We start with an antibody Fv against 5-carboxymethyl-2-hydroxymuconate isomerase from Gammaproteobacteria. Nothing here was measured; every structure and outcome was predicted.

The target: MPHLTLHYTANLVDFDADAVLDTLNRALAGSGHFDELAIKSRALPLAHYRVGNADEGRAFVHVQLKILPGRNEAVRHALSAIVLDALRRAMPEHHPSVQLCVDVDELYAPAYAKIVLDANLP

The starting design: VH: EVQLVQSGAEVKKPGSSVKVSCKASGYTDTDPALHWVRQAPGQGLEWIGEIFPVVGLTNYNQKFKDRATLTVDKSTSTAYMELSSLRSEDTAVYYCARNEQSDDNTETLAIWGQGTLVTVSS VL: DIQMTQSPSSVSASVGDRVTITCKASQGVNDALAWYQQKPGKSPKLLIYAADNLASGVPSRFSDSGSGTDFTLTISSLQPEDFATYFCQQDGGNVLTFGGGTKVEIK

Co-folded model of the target and the binder:
């Protein structure tokens, strides 16, 4: 834990999802609020999307960061700002009008489970 | 190990300003929130505010909002607290402090600078 | 802002005594409470965070009980090195606030 999910509209043709996720993970690790190894992120292109009432020429990127409880409002606000800043810096130079959105949400700790399996390679 | 090393004691006249520095030393690849706390002689601890170094976001105690300014110079790993319009009641030891936690922490002040005495002489 | 009311303001106790210090928050802070020890001329030292977690290197004679608004720091058997002032701190709100402090004097 934390879990970062990124969705982006497929009309962002120059969007390098792997490079963006690397930038976001480095920003979260550098924030001092997370163990680097625990940061897990994923990205999905959206083939079907709509921004308002327009047929084309609009894009969005939405990042949701899920964390365990215990951090106060100021820290959660700072985390959203940290992720948004990193996302802005990682955007390709050329893009249509794009909205970058970040939210931070808390997991219900009693219902969150995790184990680590050590490597078992053939 | 991270240490916070603060600038030396200062004597100031009422109406002037003071700028206290706080430099992180030792190895670190993280920049958690840095807090500033003061303690008047024989008195308790009073939180001034915090800065999130990655994005420069600040959060101030309302009492100090109009007089305190928190900044960070990332190139030198040095934070600053400036307090303006000094009065005799601003005589105190000023501390910088930060959290050392990783995954599920509240805002706790695990690492403290040595303190900087600021004396405002009327 | 959440106000922290700490009591007593001072206590005199002998080595081996059980010492309790209370802290009341003006609003619920869940488990977002920490305790600090400060010796004369020194920076504060974190003892307990998130209400019931001992900081690294802190002896097990220190403990916290309570939740929400009412918290108690207990020193189960006072040692000579425990002469200090103790502060509670909350971070359940947007700003951090401290209790007024409790001076523990060993006699």
């Amino acid at each position: 834990m934390p879990h970062l999910t990124l969705h982006y509209t497929a009309n962002l043709v120059d969007f390098d999802a792997d490079a963006v996720l690397d930038t976001l993970n480095r920003a979260l690790a550098g924030s001092g609020h997370f163990d680097e190894l625990a940061i897990k992120s994923r990205a999905l292109p959206l083939a079907h999307y709509r921004v308002g009432n327009a047929d084309e020429g609009r894009a969005f990127v939405h990042v949701q960061l899920k964390i365990l409880p215990g951090r106060n409002e100021a820290v959660r606000h700072a985390l959203s700002a940290i992720v948004l800043d990193a996302l802005r810096r990682a955007m390709p130079e050329h893009h249509p009008s794009v909205q970058l959105c970040v939210d931070v949400d808390e997991l219900y700790a009693p219902a969150y489970a995790k184990i680590v399996l050590d490597a078992n390679l053939p | 190990e991270v240490q916070l090393v603060q600038s030396g004691a200062e004597v100031k006249k009422p109406g002037s300003s003071v700028k206290v520095s706080c430099k992180a030393s030792g190895y670190t690849d993280t920049d958690p929130a840095l807090h500033w706390v003061r303690q008047a002689p024989g008195q308790g601890l009073e939180w001034i505010g915090e800065i999130f170094p990655v994005v420069g976001l600040t959060n101030y105690n309302q009492k100090f909002k109009d007089r305190a300014t928190l900044t960070v110079d990332k190139s030198t790993s040095t934070a600053y607290m400036e307090l303006s319009s000094l009065r005799s009641e601003d005589t105190a030891v000023y501390y910088c402090a930060r959290n050392e936690q990783s995954d599920d922490n509240t805002e706790t002040l695990a690492i403290w600078g040595q303190g900087t005495l600021v004396t405002v002489s009327s | 802002d959440i106000q922290m009311t700490q009591s007593p303001s001072s206590v005199s106790a002998s080595v081996g005594d059980r010492v309790t210090i209370t802290c009341k928050a003006s609003q619920g802070v869940n488990d977002a409470l920490a305790w600090y020890q400060q010796k004369p001329g020194k920076s504060p030292k974190l003892l307990i965070y998130a209400a019931d977690n001992l900081a690294s290197g802190v002896p097990s004679r220190f403990s916290d009980s309570g939740s929400g608004t009412d918290f108690t720091l207990t020193i189960s058997s006072l040692q000579p090195e425990d002469f200090a002032t103790y502060f509670c701190q909350q971070d359940g709100g947007n700003v951090l606030t401290f209790g007024g402090g409790t001076k523990v004097e060993i006699k």

Numbering is sequential along each chain, with HC and LC marking the binder's heavy and light chains. HC Phe52, Val54, Val55 and Leu57, in CDR-H2, lay along a target helix from Val75 to Asp85. CDR-H1 met target Gly30 and Gly32, while CDR-H3 and CDR-L3 held the target's Gly70–Asn72 loop. Each mutant was made from the best design so far, the incumbent.

## Mutant 1

First came HC Ala33→Thr + Glu100→Arg + Asn105→Ser + LC Asp91→His. LC Asp91 had a backbone hydrogen bond to target Asn72. The variant was dropped, predicted to bind worse. HC Thr33 bonded to target His33, but LC His91 lost the Asn72 bond, which may have outweighed that gain.

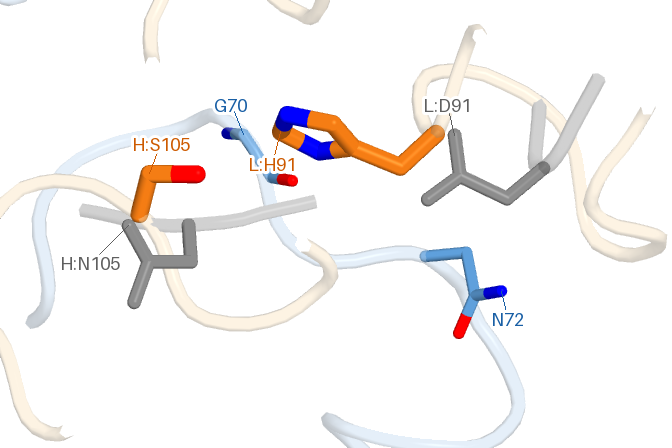
HC Asn105→Ser + LC Asp91→His near target Gly70 and Asn72, with old side chains gray, new ones orange and target residues blue. Each close-up shows one of several predicted models, with close polar atoms joined by dashes; a bond that most other predictions lack is treated as absent in the text.

## Mutant 2

HC Leu57→Asn + Asp104→Arg replaced a leucine resting on target His77 and Ala78. This variant was expected to bind far less avidly than the incumbent. It could not be placed reliably, though losing nonpolar contact with the helix was a plausible cause.

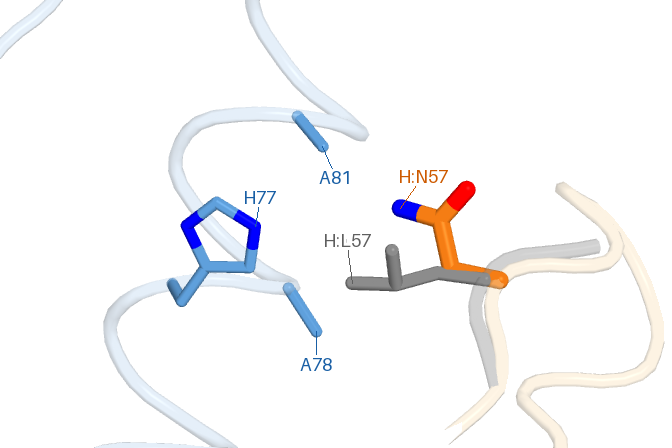
HC Leu57→Asn, overlaid on the earlier pose, near target His77, Ala78 and Ala81.

## Mutant 3

Next was HC Pro32→Gly + Thr58→Ala + Ser102→Thr + Asp104→Glu. The proline had touched target Gly32, and the serine had a backbone bond to target Arg71. The prediction was much looser binding. No dependable pose emerged; glycine may have slackened CDR-H1, or threonine crowded CDR-H3.

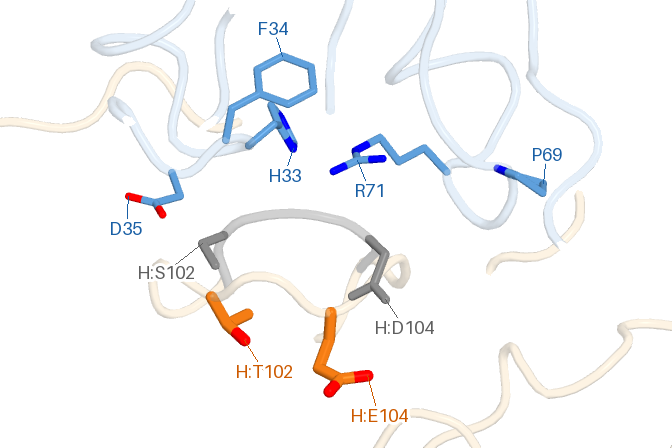
HC Ser102→Thr + Asp104→Glu near target His33, Asp35 and Arg71.

## Mutant 4

Before HC Gln101→Pro + LC Ala32→Asn, the glutamine grazed target Gly32 and the alanine had no steady partner. Predicted binding strength was higher, making this the incumbent. LC Asn32 hydrogen-bonded to the backbone of target Gly70, and HC Asn105 gained a bond to target Arg71. Proline added no contact but perhaps stiffened CDR-H3.

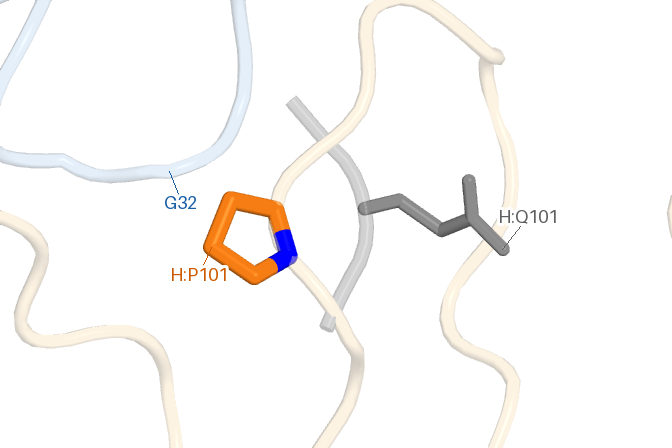
HC Gln101→Pro near target Gly32, with the old binder overlaid on the new pose.

## Mutant 5

HC Asp29→Asn + Asp31→Asn + Val54→Trp + LC Asn32→Gln enlarged a valine lying against target Ile82. It was discarded, with worse predicted binding. Tryptophan reached target Gly30 and Ser31, but HC Glu107 lost a bond to target Asn72, so the bulk may have shifted the fit.

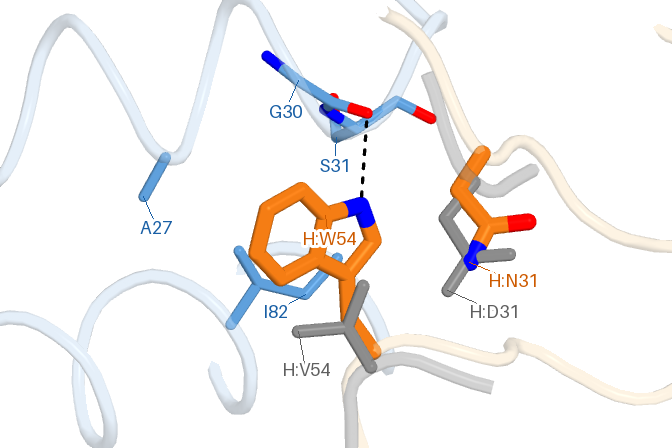
HC Val54→Trp + Asp31→Asn near target Gly30, Ser31 and Ile82.

## Mutant 6

HC Asp31→Ile + Asn105→Ser + LC Gly92→Tyr + Gly93→Ser removed an asparagine bonded to target Pro69 and Arg71. This variant was expected to bind more avidly and became the incumbent. HC Ile31 and LC Ser93 kept their backbone bonds, while HC Ser105 let go of the target. The contacts did not explain the gain.

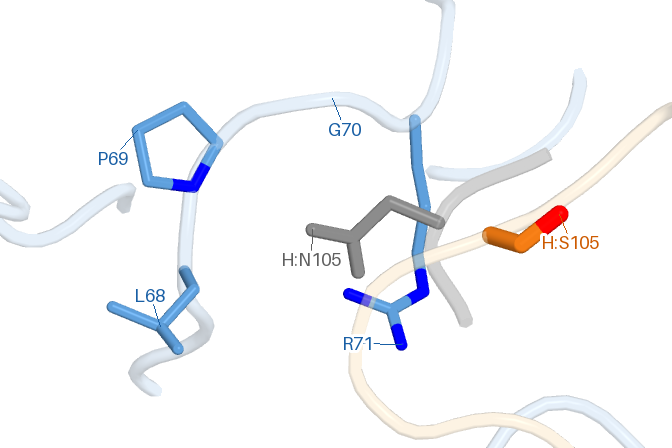
HC Asn105→Ser beside target Leu68 through Arg71.

## Mutant 7

HC Thr30→Phe + Ile31→Thr + Pro32→Ser + LC Tyr92→Asn altered the stretch against target Gly30 and Gly32. Modelled binding was far looser. HC Thr31 bonded to the target backbone, but HC Phe30 found no lasting contact. That loss, or the missing proline's rigidity, may have mattered.

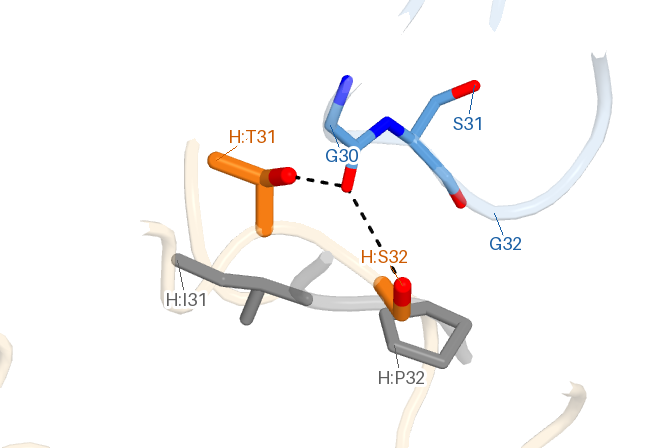
HC Ile31→Thr + Pro32→Ser beside target Gly30, Ser31 and Gly32.

## Mutant 8

HC Phe52→Leu + LC Ser93→Val changed a ring seated on target Val75 and Ala78, and a serine bonded to target Asn72. Computed binding strength fell far below the incumbent's. The pose was uncertain, but leucine probably could not cover the helix as the ring had.

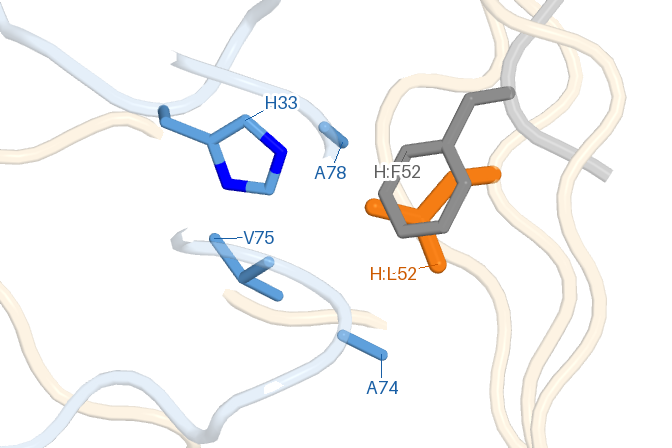
HC Phe52→Leu near target His33, Val75 and Ala78.

## Mutant 9

In HC Thr30→Asn + Val55→Trp, the outgoing valine had nestled against target Ala81 and Ile82. This one was dropped, predicted to bind far worse. Tryptophan bonded to target Asp85, but HC Ile31 lost its bond to target Gly30 and HC Leu57 left target Ala78, suggesting that the large ring displaced the binder.

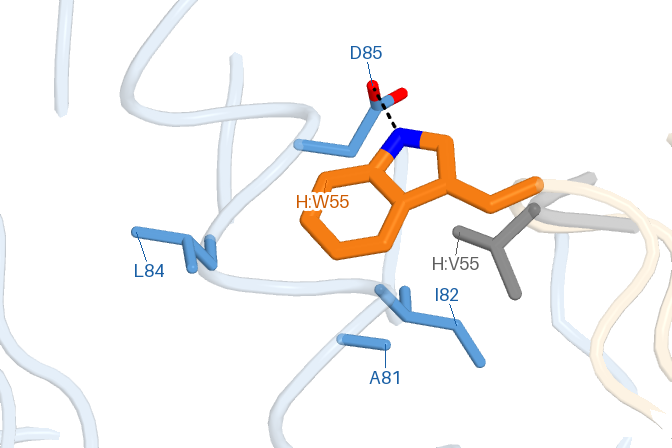
HC Val55→Trp near target Ala81, Ile82, Leu84 and Asp85.

## Mutant 10

HC Ile31→Leu + LC Asp31→Asn + Asp91→Ser + Ser93→Thr included residues with backbone bonds to target Gly30 and Asn72. The variant was expected to bind about as well as the incumbent, which stayed. Those bonds survived, presumably because these side chains left the backbone in place.

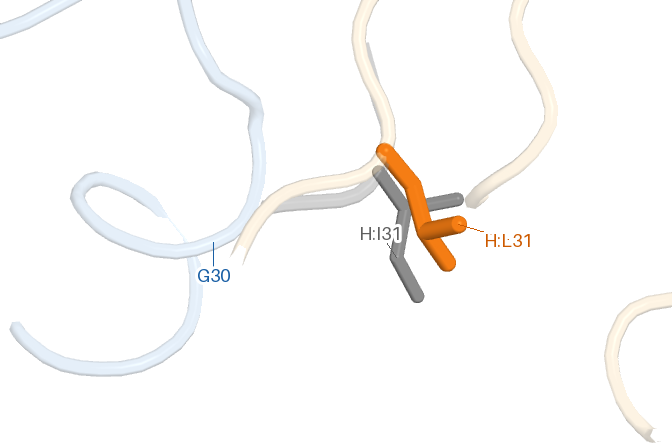
HC Ile31→Leu beside target Gly30.

## Mutant 11

Before HC Asp29→Ser + Ala33→Thr + Val54→Ala, the aspartate brushed target Gly30, the valine brushed target Ile82, and the alanine had no steady contact. Predicted binding was tighter, giving a new incumbent. HC Thr33 lay against target His33, hydrogen-bonded to it, and paired backbones with target Ser31. Its hydroxyl and methyl likely suited this partly polar spot, although the same mutation had not rescued mutant 1.

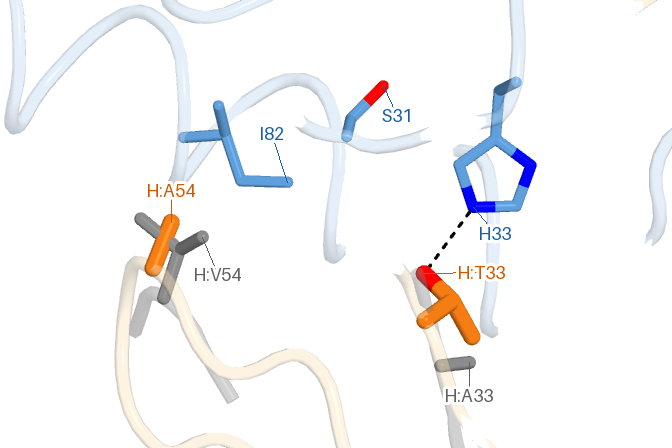
HC Ala33→Thr + Val54→Ala near target Ser31, His33 and Ile82.

## Mutant 12

HC Pro32→His + Thr33→Asn + Ser105→Tyr replaced that threonine at target Ser31 and His33. Modelled binding strength was far lower than the incumbent's. HC Tyr105 engaged target Pro69 through Arg71, but HC Asn33 lost the threonine's bonds. The new contacts apparently could not compensate for disturbing CDR-H1.

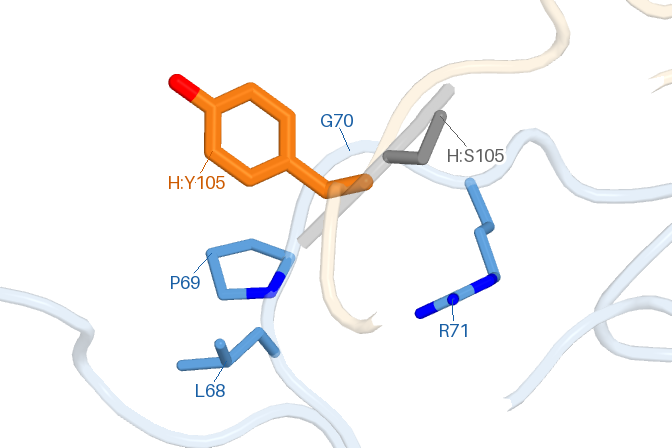
HC Ser105→Tyr beside target Leu68 through Arg71.

## Mutant 13

HC Leu57→Arg + Arg98→Lys put a charge where leucine had met target Ala78. The variant was set aside, expected to bind worse. HC Arg57 bonded to target His77 instead, and HC Val55 lost target Asp85. A polar bond was perhaps a poor trade for the nonpolar fit.

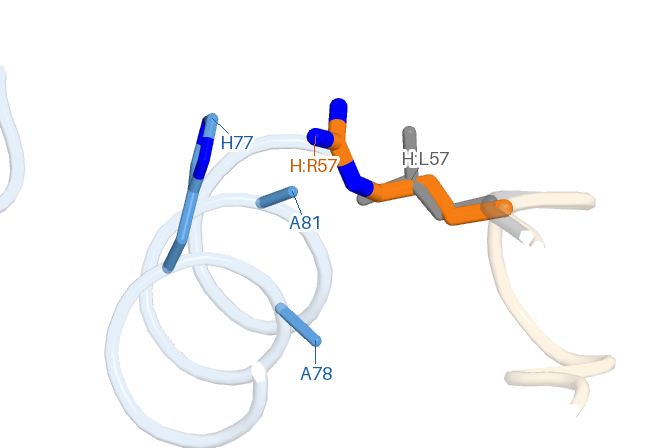
HC Leu57→Arg near target His77, Ala78 and Ala81.

## Mutant 14

HC Thr30→Ile + Pro101→Gln reverted a proline that by then rested on target Gly32 and Phe34. This variant was predicted to bind less avidly than the incumbent. Glutamine still reached target His33 and Phe34, so proline's contribution may have been loop shape.

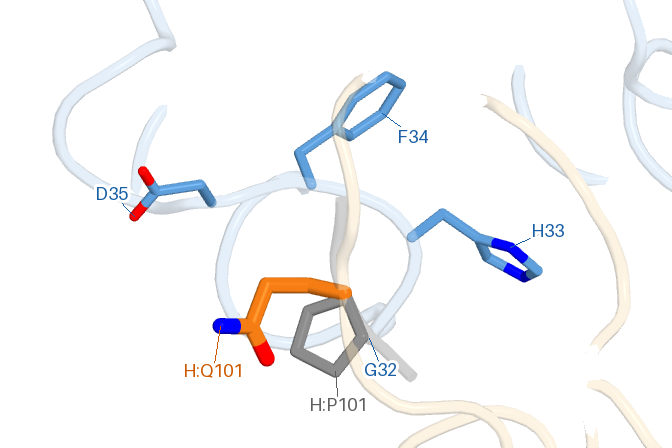
HC Pro101→Gln beside target Gly32 through Asp35.

## Mutant 15

HC Thr30→Val + Ile31→Leu + Ser102→Asp changed residues skimming target Gly30 and the serine bonded to target Arg71. Predicted binding was much like the incumbent's, so nothing was carried forward. HC Asp102 kept the backbone bond, suggesting that serine's hydroxyl was dispensable.

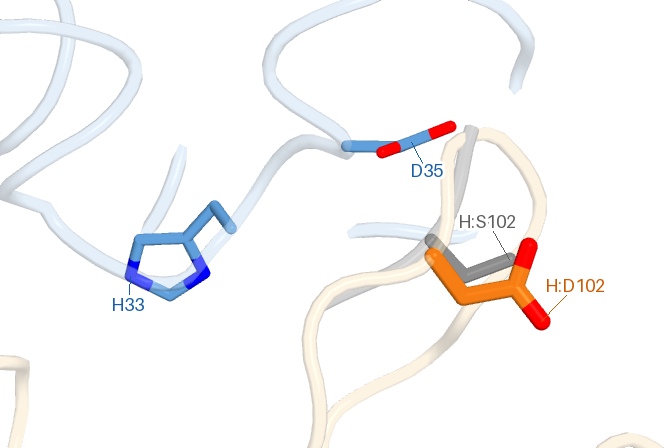
HC Ser102→Asp near target His33 and Asp35.

## Mutant 16

HC Phe52→Ile + Ser102→Thr revisited the ring on target Val75 and Ala78 and the serine at target Arg71. Computed binding strength was far below the incumbent's, with no trustworthy pose. Ring removal and this threonine had each accompanied an earlier large loss, so either could have been responsible.

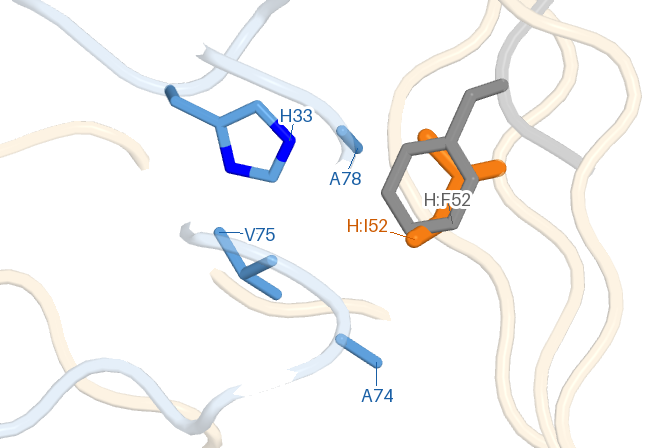
HC Phe52→Ile near target His33, Val75 and Ala78.

## Mutant 17

In HC Leu57→Thr + Asp103→Leu + LC Asp91→His, the old residues had met target Ala78, Met1 and Asn72, respectively; HC Asp103 also sat near the like-charged target Asp35. The variant was dropped for worse predicted binding. All those contacts faded, as did bonds to target Gly70 and Arg71, probably outweighing any relief from repulsion.

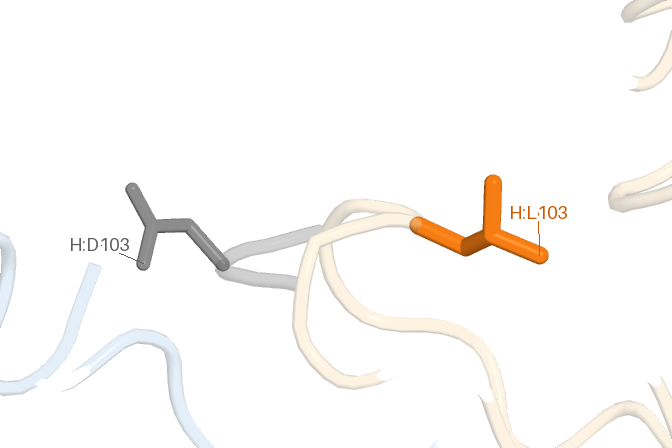
HC Asp103→Leu, with the old binder overlaid on the new pose and no target residue close enough to draw.

## What the predictions favored

Mutant 11 was the overall best, predicted to bind far better than the start, with a confidently modelled interface. It carried HC Asp29→Ser + Asp31→Ile + Ala33→Thr + Val54→Ala + Gln101→Pro + Asn105→Ser + LC Ala32→Asn + Gly92→Tyr + Gly93→Ser.

Its sequence: VH: EVQLVQSGAEVKKPGSSVKVSCKASGYTSTIPTLHWVRQAPGQGLEWIGEIFPAVGLTNYNQKFKDRATLTVDKSTSTAYMELSSLRSEDTAVYYCARNEPSDDSTETLAIWGQGTLVTVSS VL: DIQMTQSPSSVSASVGDRVTITCKASQGVNDNLAWYQQKPGKSPKLLIYAADNLASGVPSRFSDSGSGTDFTLTISSLQPEDFATYFCQQDYSNVLTFGGGTKVEIK

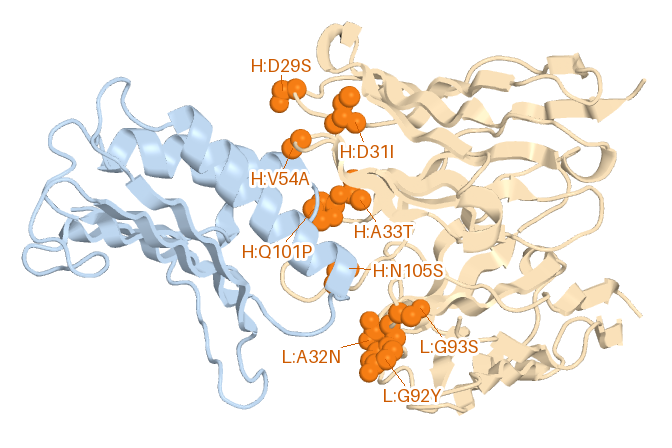
The final complex, target pale blue and binder pale orange, with side chains changed from the start as orange spheres.

So what did this target want? Mutations always came in groups, so each preference is an inference. Along the target helix, the predictions favored an aromatic ring at HC 52 and moderate-sized nonpolar side chains at HC 55 and 57. At target Ser31 through Phe34, they favored a small hydrogen-bonding threonine at HC 33, with prolines at HC 32 and 101. Target Gly70 through Ala74 called for hydrogen bonds, from LC Asn32 and Asn94 and from the backbones of HC 102, LC 91 and LC 93, where some small polar replacements were tolerated.

The predictions argued against tryptophan at HC 54 or 55, polar residues at HC 57, threonine at HC 102 and histidine at LC 91. Every mutant that gave up HC Phe52 or Pro32 was predicted to bind far worse, so those would be the ones to leave alone.